# Fitting a nanobody to a YafQ family toxin

The nanobody covers a patch of its target, a YafQ family toxin from a type II toxin-antitoxin system, where an N-terminal strand lies beside two helices. The strand offers acidic side chains and backbone hydrogen bonds, while the helices mix hydrophobic residues with arginines. All structures and binding effects here are computed predictions, not experimental findings.

Target: MYLEADYAPAFRRDIKRLQKKHIDTKPLRDLIQLVLENSVESKETLRRRHMMHTLKGEWQGSYECHVANAGDWLIIWSETNELAYFQRTGSHDELFR

Starting nanobody: EVQLVESGGGLVQPGGSLTLSCAASGFTFGIAYMAWYRQAPGKKRELVAGIRSSGRTEYADSVKGRFTISRDNAKNSVYLQMNSLRAEDTAVYYCAADPGDLSLVFPGTLYWGQGTLVTVSS

Predicted starting complex, target first:
């Protein structure tokens, strides 16, 4: 069951920051599509290759992934049964400081 | 590699009907917003109809009640049924895809087909 996407204003600002740094956003775009596929296989890929886990505290109920296999690049989103809401993306310091 | 291949264009008389088809590959079709745009000579490309992954549709005012967009996720295809055609519907019709609504946050990420010509003339 595929999810629809929605993007928080903060996520849009994070994307503008990445673009100003001329970072290749293809890995992020591919990961977003994996989240939206919402299949058993795509979830397993998110867990194994992108270290998907749930967050606590102020982000209670949201998921976090590493966007690439290396480097400090995270994405935070939450889900309903029908929607993925993408909240933030960036380095650990950018998201948790 | 993303590919969108349109078919079904041709010459038709006013009041006639055509069905356009677009076969998609290279992305997960079921997460994509799919749309038909058209461009008449000397005019800007305009949205004709769109269909979200949920199946919710939208239409340009000029085609409401005459055109119907639909999708078949099993065939990775989107269709435009055009009824009651008018001379002003003459244009090149383009299939467009936006997997995950990525164009909302990443400018210039729509995928486009090569287009199919529809001519409405008596």
């Amino acid at each position: 069951m595929y999810l629809e996407a929605d993007y928080a204003p903060a996520f849009r600002r994070d994307i503008k920051r990445l673009q100003k740094k001329h970072i290749d956003t293809k890995p992020l775009r591919d990961l977003i599509q994996l989240v939206l596929e919402n299949s058993v296989e795509s979830k397993e890929t998110l867990r194994r290759r992108h270290m998907m886990h749930t967050l606590k505290g102020e982000w209670q109920g949201s998921y976090e992934c590493h966007v690439a296999n290396a480097g400090d690049w995270l994405i935070i989103w939450s889900e309903t049964n029908e929607l993925a809401y993408f909240q933030r993306t960036g380095s650990h310091d950018e998201l948790f400081r | 590699e993303v590919q969108l291949v349109e078919s079904g264009g041709g010459l038709v008389q006013p009041g006639g009907s055509l069905t356009l088809s677009c076969a998609a590959s290279g992305f997960t079709f079921g997460i994509a917003y799919m749309a038909w745009y058209r461009q008449a000579p000397g005019k800007k490309r305009e949205l004709v109809a769109g269909i979200r992954s949920s199946g919710r549709t939208e239409y340009a005012d000029s085609v409401k009640g005459r055109f119907t967009i639909s999708r078949d996720n099993a065939k990775n295809s989107v269709y435009l049924q055009m009824n009651s055609l008018r001379a002003e519907d003459t244009a090149v019709y383009y299939c467009a895809a936006d997997p995950g609504d990525l164009s909302l946050v990443f400018p210039g990420t729509l995928y486009w087909g090569q287009g199919t010509l529809v001519t409405v003339s008596s």

Numbering is sequential along each chain, not an antibody scheme. Initially, CDR1 meets target Tyr2 and the helix around Gln33, CDR2 holds target Glu4, and CDR3 spans the strand and both helices. Mutations are always in the nanobody, and each mutant is compared with the parent sequence, the best design so far.

## 1. G30S/S53R/G100L/D101F

If G30S/S53R/G100L/D101F is tested, it is expected to come out behind the parent sequence. Leu100 keeps the backbone hydrogen bond to target Tyr7 and adds packing against Gln33 and Leu36, while Arg53 reaches target Glu4. However, binder Thr28 loses target Tyr2 and Glu37, which may outweigh those gains.

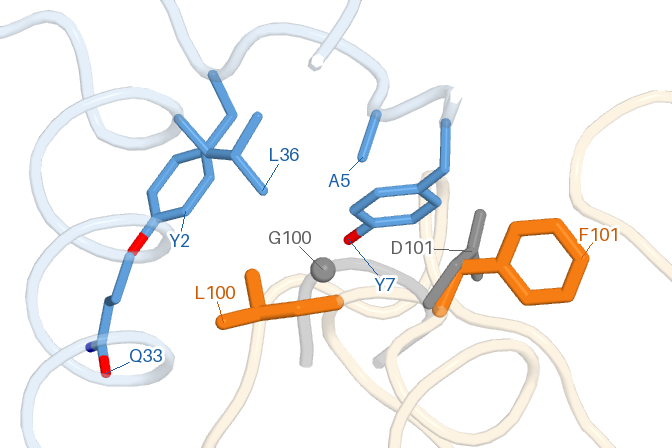
G100L/D101F near target Ala5, Tyr7, Gln33 and Leu36, with old side chains gray, new ones orange and target residues blue. Dashes in these pictures mark polar contacts in a single prediction; the text goes by what most predictions agree on, which may be fewer bonds.

## 2. S53R/V105I/T109S

Relative to the parent sequence, S53R/V105I/T109S makes the predicted interaction much weaker. Val105 originally rests against target Tyr7 and Arg12, while Ser53 and Thr109 are peripheral. The mutant has no reliable placement, so contacts cannot explain the drop.

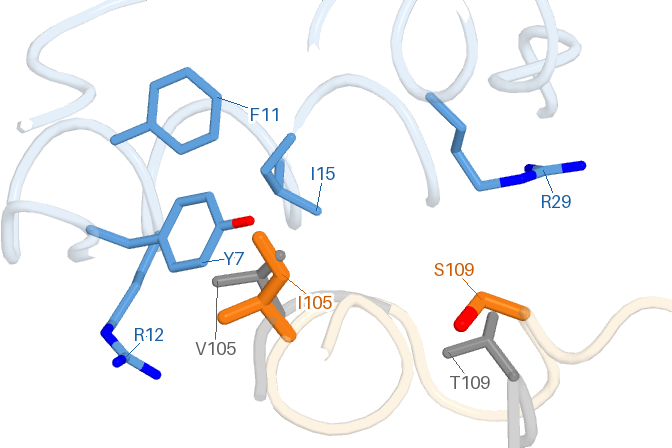
V105I/T109S with target Tyr7, Arg12 and Arg29.

## 3. T28N/I31L/S53N/F106W

When T28N/I31L/S53N/F106W is introduced, the modelled complex is weaker. The larger Trp106 reaches target Leu18 and Gln19 but gives up Arg29, and Asn28 loses the hydrogen bond to target Glu37. Leu31 and Asn53 add contacts, yet binder Leu102 leaves target Ile32, suggesting that CDR3 sits less snugly.

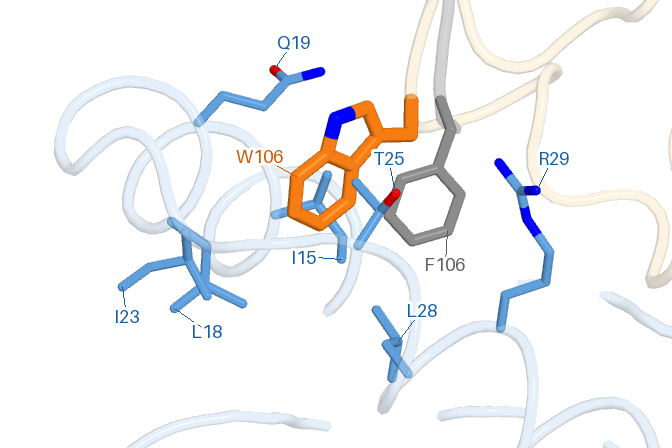
F106W among target Ile15, Leu18, Gln19, Thr25 and Arg29.

## 4. S54A/G100Y/T109S

Against this target, S54A/G100Y/T109S is predicted to be a far worse binder than the parent sequence. No dependable complex emerges. Ala54 lacks the hydroxyl that bonds to target Glu4, and Tyr100 may crowd the loop beside target Tyr7, but neither effect is isolated.

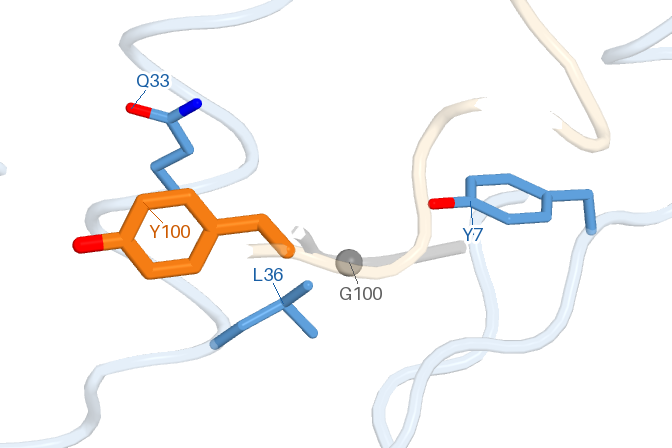
G100Y beside target Tyr7, Gln33 and Leu36.

## 5. R52K/S54Y/P107S

R52K/S54Y/P107S is worth a look, because it impairs predicted binding. Lys52 keeps the charge but loses the salt bridge to target Glu4, perhaps lacking arginine's reach. Tyr54 trades serine's hydrogen bonds with that glutamate for packing and a bond to the target's Tyr2 backbone. Position 107 stays marginal.

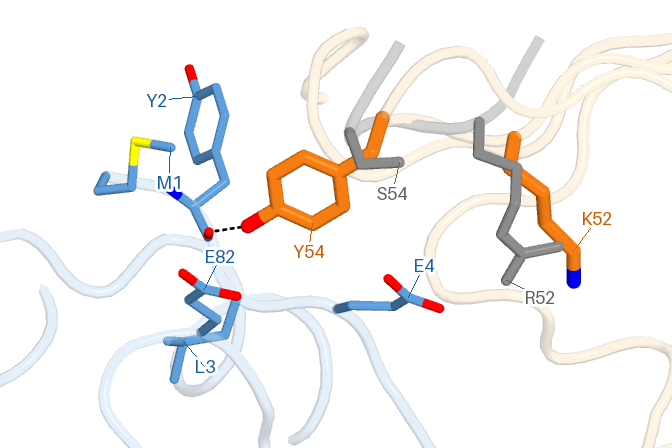
R52K/S54Y near target Tyr2, Leu3 and Glu4.

## 6. G30M/S53Y/D101W

Carrying G30M/S53Y/D101W, the nanobody is expected to bind far worse than the parent sequence. Three small residues that only graze the target's N-terminal stretch become bulky together. Crowding is plausible, though the mutant's position is too uncertain to tell.

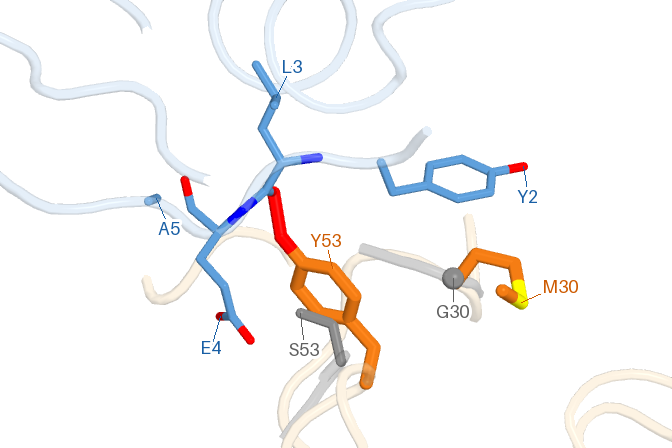
G30M/S53Y along target Tyr2 through Ala5.

## 7. T28I/G100R/L102I

T28I/G100R/L102I should, by prediction, finish far behind the parent sequence. Ile28 cannot make threonine's hydrogen bond to target Glu37, and Ile102 reshapes a side chain nestled against target Arg29, Ile32 and Gln33. Arg100 adds bulk and charge nearby. Without a trustworthy structure, the cause stays open.

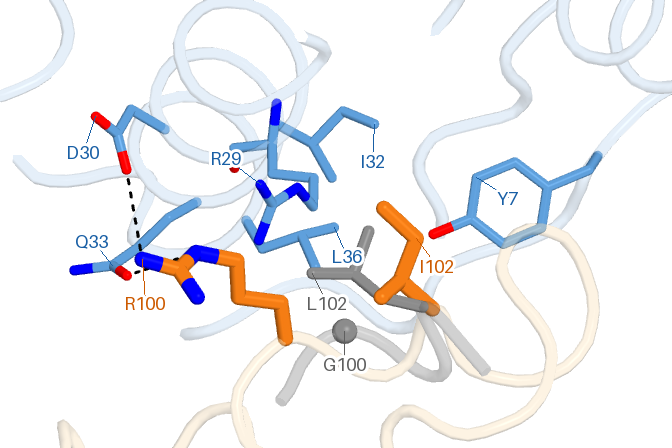
G100R/L102I with target Tyr7, Arg29, Ile32 and Gln33.

## 8. S53H/G100F/V105D

Compared with the parent sequence, S53H/G100F/V105D greatly weakens the computed interaction. The binding geometry is unresolved. Asp105 puts a carboxylate where valine lies against target Tyr7, which could be costly to bury, although the two new rings may also contribute.

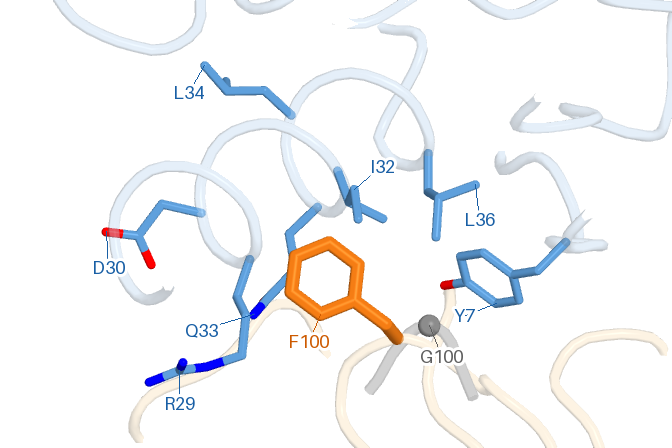
G100F laid onto the parent's pose, near target Tyr7, Gln33 and Leu36.

## 9. V105I/G108D

With V105I/G108D introduced, the predicted complex is weaker. Ile105 keeps target Tyr7 and Arg12 and extends to Phe11 and Ile15, while Asp108 finds no lasting partner. Binder Phe106 loses target Leu28, so extra packing at one position may come at its neighbor's expense.

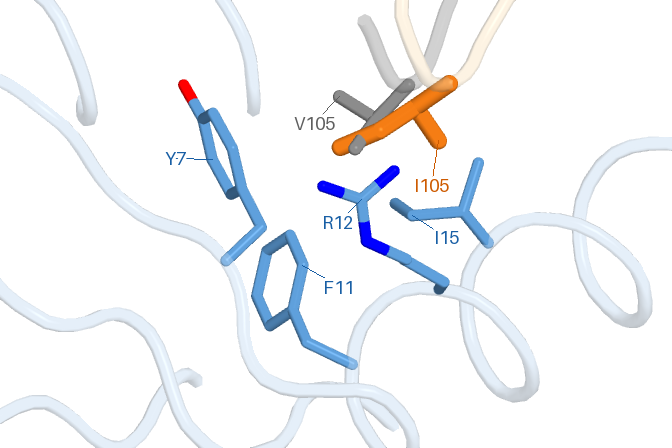
V105I among target Tyr7, Phe11, Arg12 and Ile15.

## 10. L102F/L104P/F106Y/T109P

L102F/L104P/F106Y/T109P is modelled as a much poorer binder than the parent sequence. Two side chains facing the target's helices grow, and two prolines constrain CDR3, one at the backbone hydrogen bond to target Arg12. No convincing arrangement emerges to separate these effects.

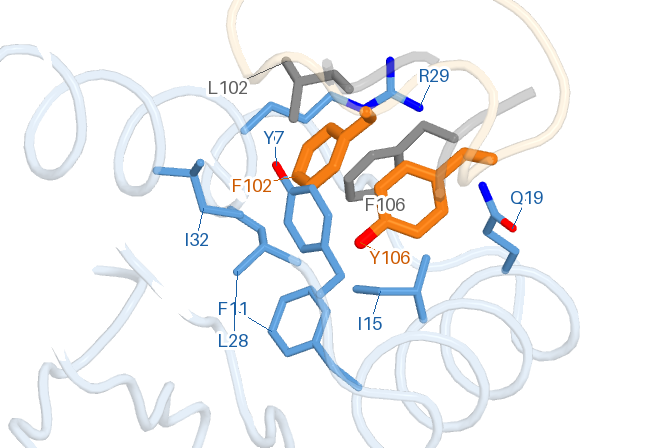
L102F/F106Y with target Ile15, Leu28, Arg29 and Ile32.

## 11. I31Q/L104I/F106I/T109I

I31Q/L104I/F106I/T109I deserves a look, because it sharply reduces predicted binding. Gln31 brings a polar group to a contact with target Tyr2 and Leu36, and Ile106 removes the ring spanning both helices. Lost hydrophobic packing is a reasonable guess, but the mutant cannot be placed reliably.

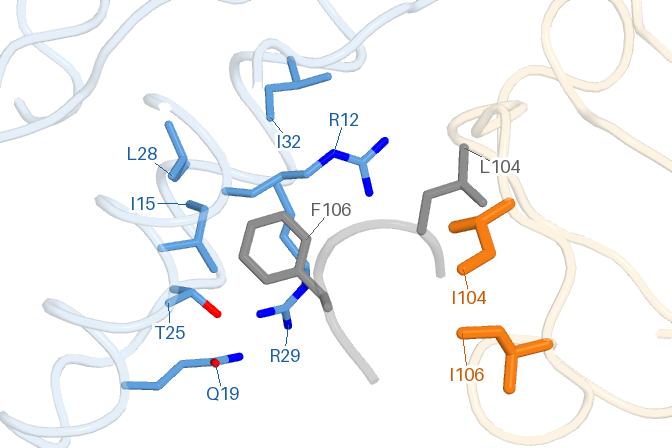
L104I/F106I laid onto the parent's pose, near target Arg12, Ile15, Thr25 and Leu28.

## 12. G30S/S53R/V105L

With G30S/S53R/V105L, the nanobody is predicted to bind much less well than the parent sequence. Leu105 moves the side-chain branch outward, possibly fitting poorly against target Tyr7 and Arg12. The other two positions start with only glancing contacts, and the uncertain complex settles nothing.

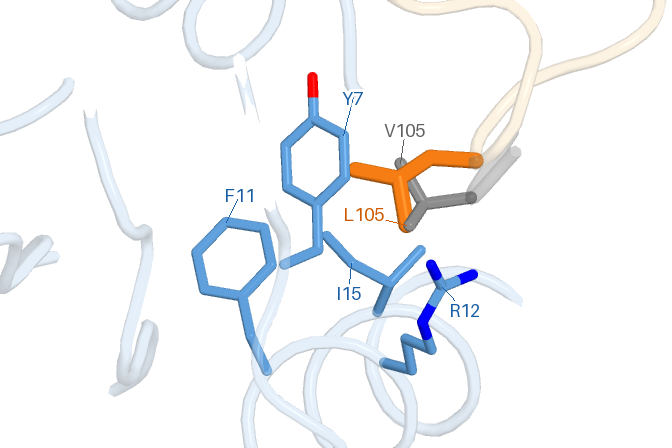
V105L beside target Tyr7, Phe11, Arg12 and Ile15.

## 13. R52K/G100H/D101M

If tested, R52K/G100H/D101M is expected to fall far behind the parent sequence. It replaces the arginine paired with target Glu4 and the glycine bonded to target Tyr7. Both holds on the strand may suffer, though there is no credible pose to check.

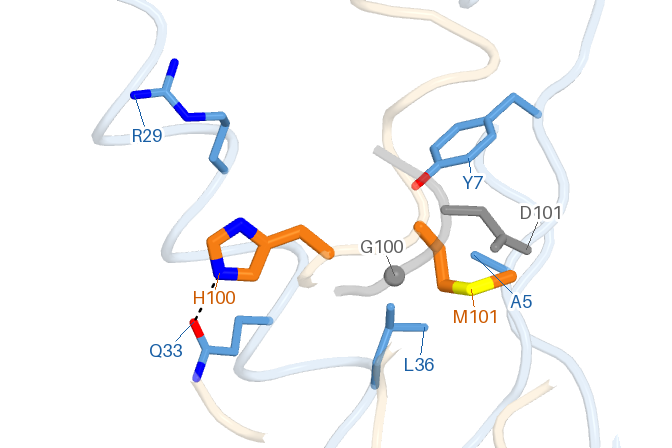
G100H/D101M near target Ala5, Tyr7 and Gln33.

## 14. D101Y/V105I/G108D

Relative to the parent sequence, D101Y/V105I/G108D makes the predicted interaction stronger. Tyr101 lies against target Glu4 and Ala5, whereas aspartate hardly engaged the strand. Ile105 contacts target Tyr7, Phe11 and Ile15, binder Leu104 gains target Tyr7, and Asp108 remains unpaired.

Only D101Y distinguishes this from mutant 9, so it earns the credit in this background. Tyrosine probably helps by covering the strand and removing a negative charge near its acidic residues. All three mutations carry forward.

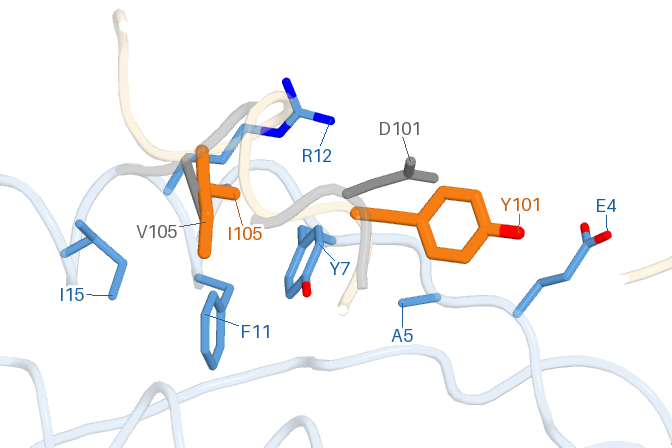
D101Y/V105I with target Glu4, Ala5, Tyr7, Phe11 and Ile15.

## 15. T28W/G100I/L102Y

When T28W/G100I/L102Y is introduced, the modelled complex is far weaker. Trp28 and Ile100 gain packing around target Gln33, but the hydrogen bond to target Glu37 disappears and Tyr102 loses target Ile32. Binder Leu104 also releases target Tyr7 and Arg12, and Ile105 releases target Ile15. Added bulk may lever CDR3 out of place.

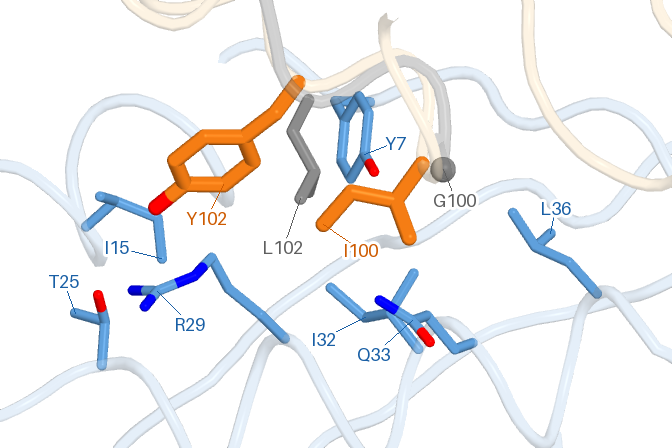
G100I/L102Y near target Arg29, Ile32, Gln33 and Leu36.

## 16. F29G/S53R/G100L/L104P

For this target, F29G/S53R/G100L/L104P is predicted to be a better binder than the parent sequence. The nanobody shifts. Leu100 exchanges the backbone bond to target Tyr7 for packing against Tyr2 and Gln33, while Pro104 keeps target Tyr7 but drops the bond to Arg12. Gly29 and Arg53 make little or no contact.

CDR1 loses contacts, but CDR2 gains salt bridges from Arg52 to target Asp6 and from Arg56 to target Glu4. This charge pairing may explain the gain. Three of these mutations appeared in losing combinations, so context seems important. All four carry forward.

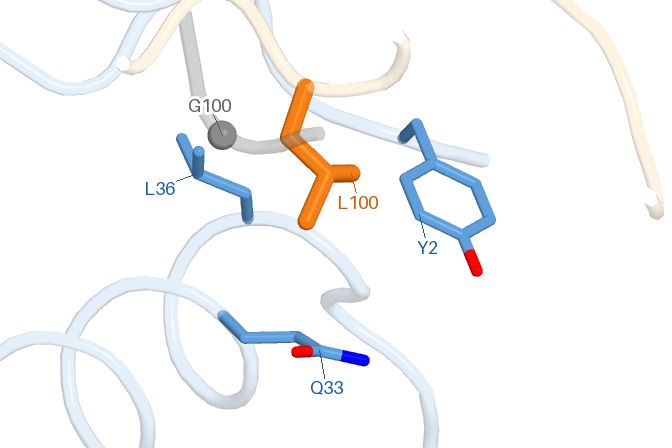
G100L beside target Tyr2, Gln33 and Leu36.

## 17. L102Y/I105T/F106L

L102Y/I105T/F106L merits attention, because it severely impairs computed binding. The smaller, polar Thr105 leaves target Tyr7, Phe11 and Ile15 for Arg12. Leu106 swaps target Thr25 and Arg29 for Ile15, and Tyr102 has no stable contact. The nanobody moves and loses both salt bridges to target Asp6, suggesting that CDR3 packing helps position CDR2.

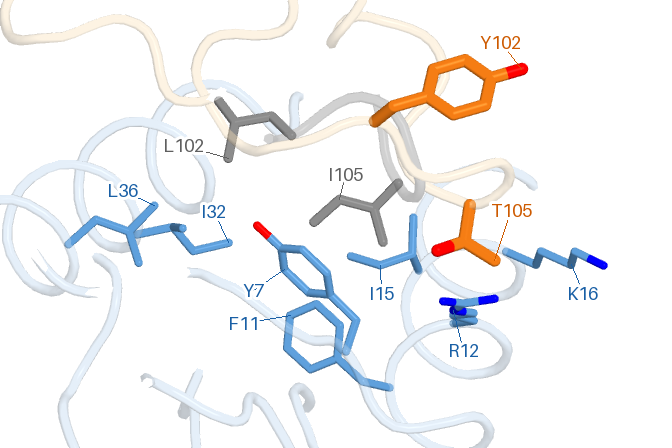
L102Y/I105T with target Tyr7, Phe11, Arg12, Ile15 and Ile32.

## 18. P104L/I105L

Carrying P104L/I105L, the nanobody is expected to bind worse than the parent sequence. Leu104 loses target Tyr7, and Leu105 slides along the helix to target Arg12, Ile15, Lys16 and Gln19. The pose shifts and the salt bridges to target Asp6 break, so shape appears to matter beyond hydrophobicity.

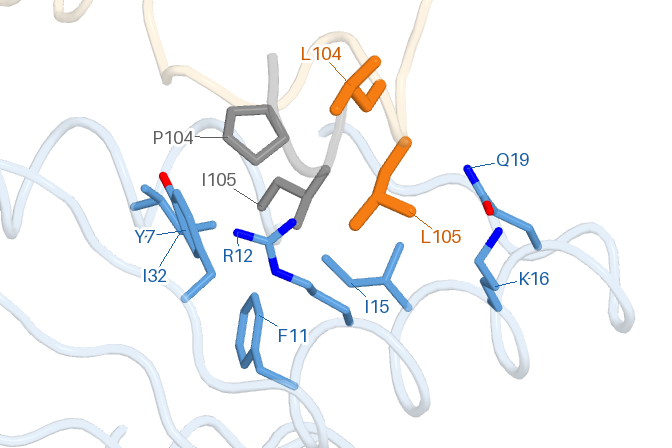
P104L/I105L near target Tyr7, Arg12, Ile15, Lys16 and Gln19.

## 19. G30P/P99K

If G30P/P99K is tested, it is predicted to come out ahead of the parent sequence. Pro30 makes no persistent contact and Lys99 only brushes target Tyr2, so direct contacts explain little. Binder Leu102 now settles against target Ile32, perhaps through altered loop shape. Both mutations are kept.

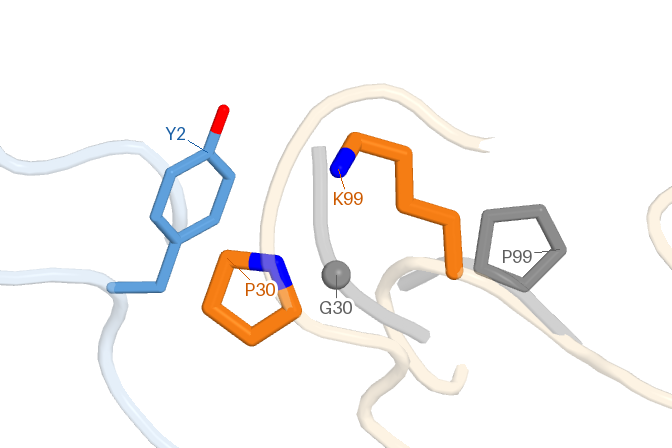
G30P/P99K with target Tyr2.

## What this target wants

Mutant 19 is the best design overall, with far better predicted binding than the start. It carries F29G/G30P/S53R/P99K/G100L/D101Y/L104P/V105I/G108D.

Final nanobody: EVQLVESGGGLVQPGGSLTLSCAASGFTGPIAYMAWYRQAPGKKRELVAGIRRSGRTEYADSVKGRFTISRDNAKNSVYLQMNSLRAEDTAVYYCAADKLYLSPIFPDTLYWGQGTLVTVSS

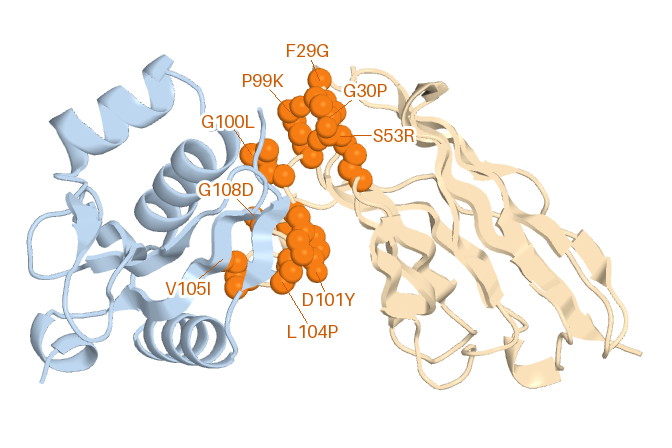
The final complex, with the target pale blue, the binder pale orange and side chains that differ from the start as orange spheres.

Along the strand, the predictions favor positive charge and hydrogen bonding: binder Arg52 and Arg56 pair with target Glu4 and Asp6, and binder Ser54 bonds to the same glutamate. They also favor tyrosine at 101, the best-isolated gain, which ends up covering target Ala5 and Tyr7.

Toward the helices, they favor closely fitted hydrophobic side chains. Binder Leu100 meets target Tyr2 and Gln33, and Leu102 meets target Ile32 and Gln33. Pro104 and Ile105 share target Tyr7, with the isoleucine extending to Phe11 and Ile15. Phe106 covers target Thr25, Leu28 and Arg29, and binder Asp108 forms a salt bridge to that arginine.

The predictions disfavor combinations containing lysine at 52, aromatics at 100 or 102, polar residues or leucine at 105, or replacements for Phe106. Those mutations always came with others, so treat them as cautions. Above all, the modelled results favor added packing that leaves CDR2's salt bridges and CDR3's fit intact.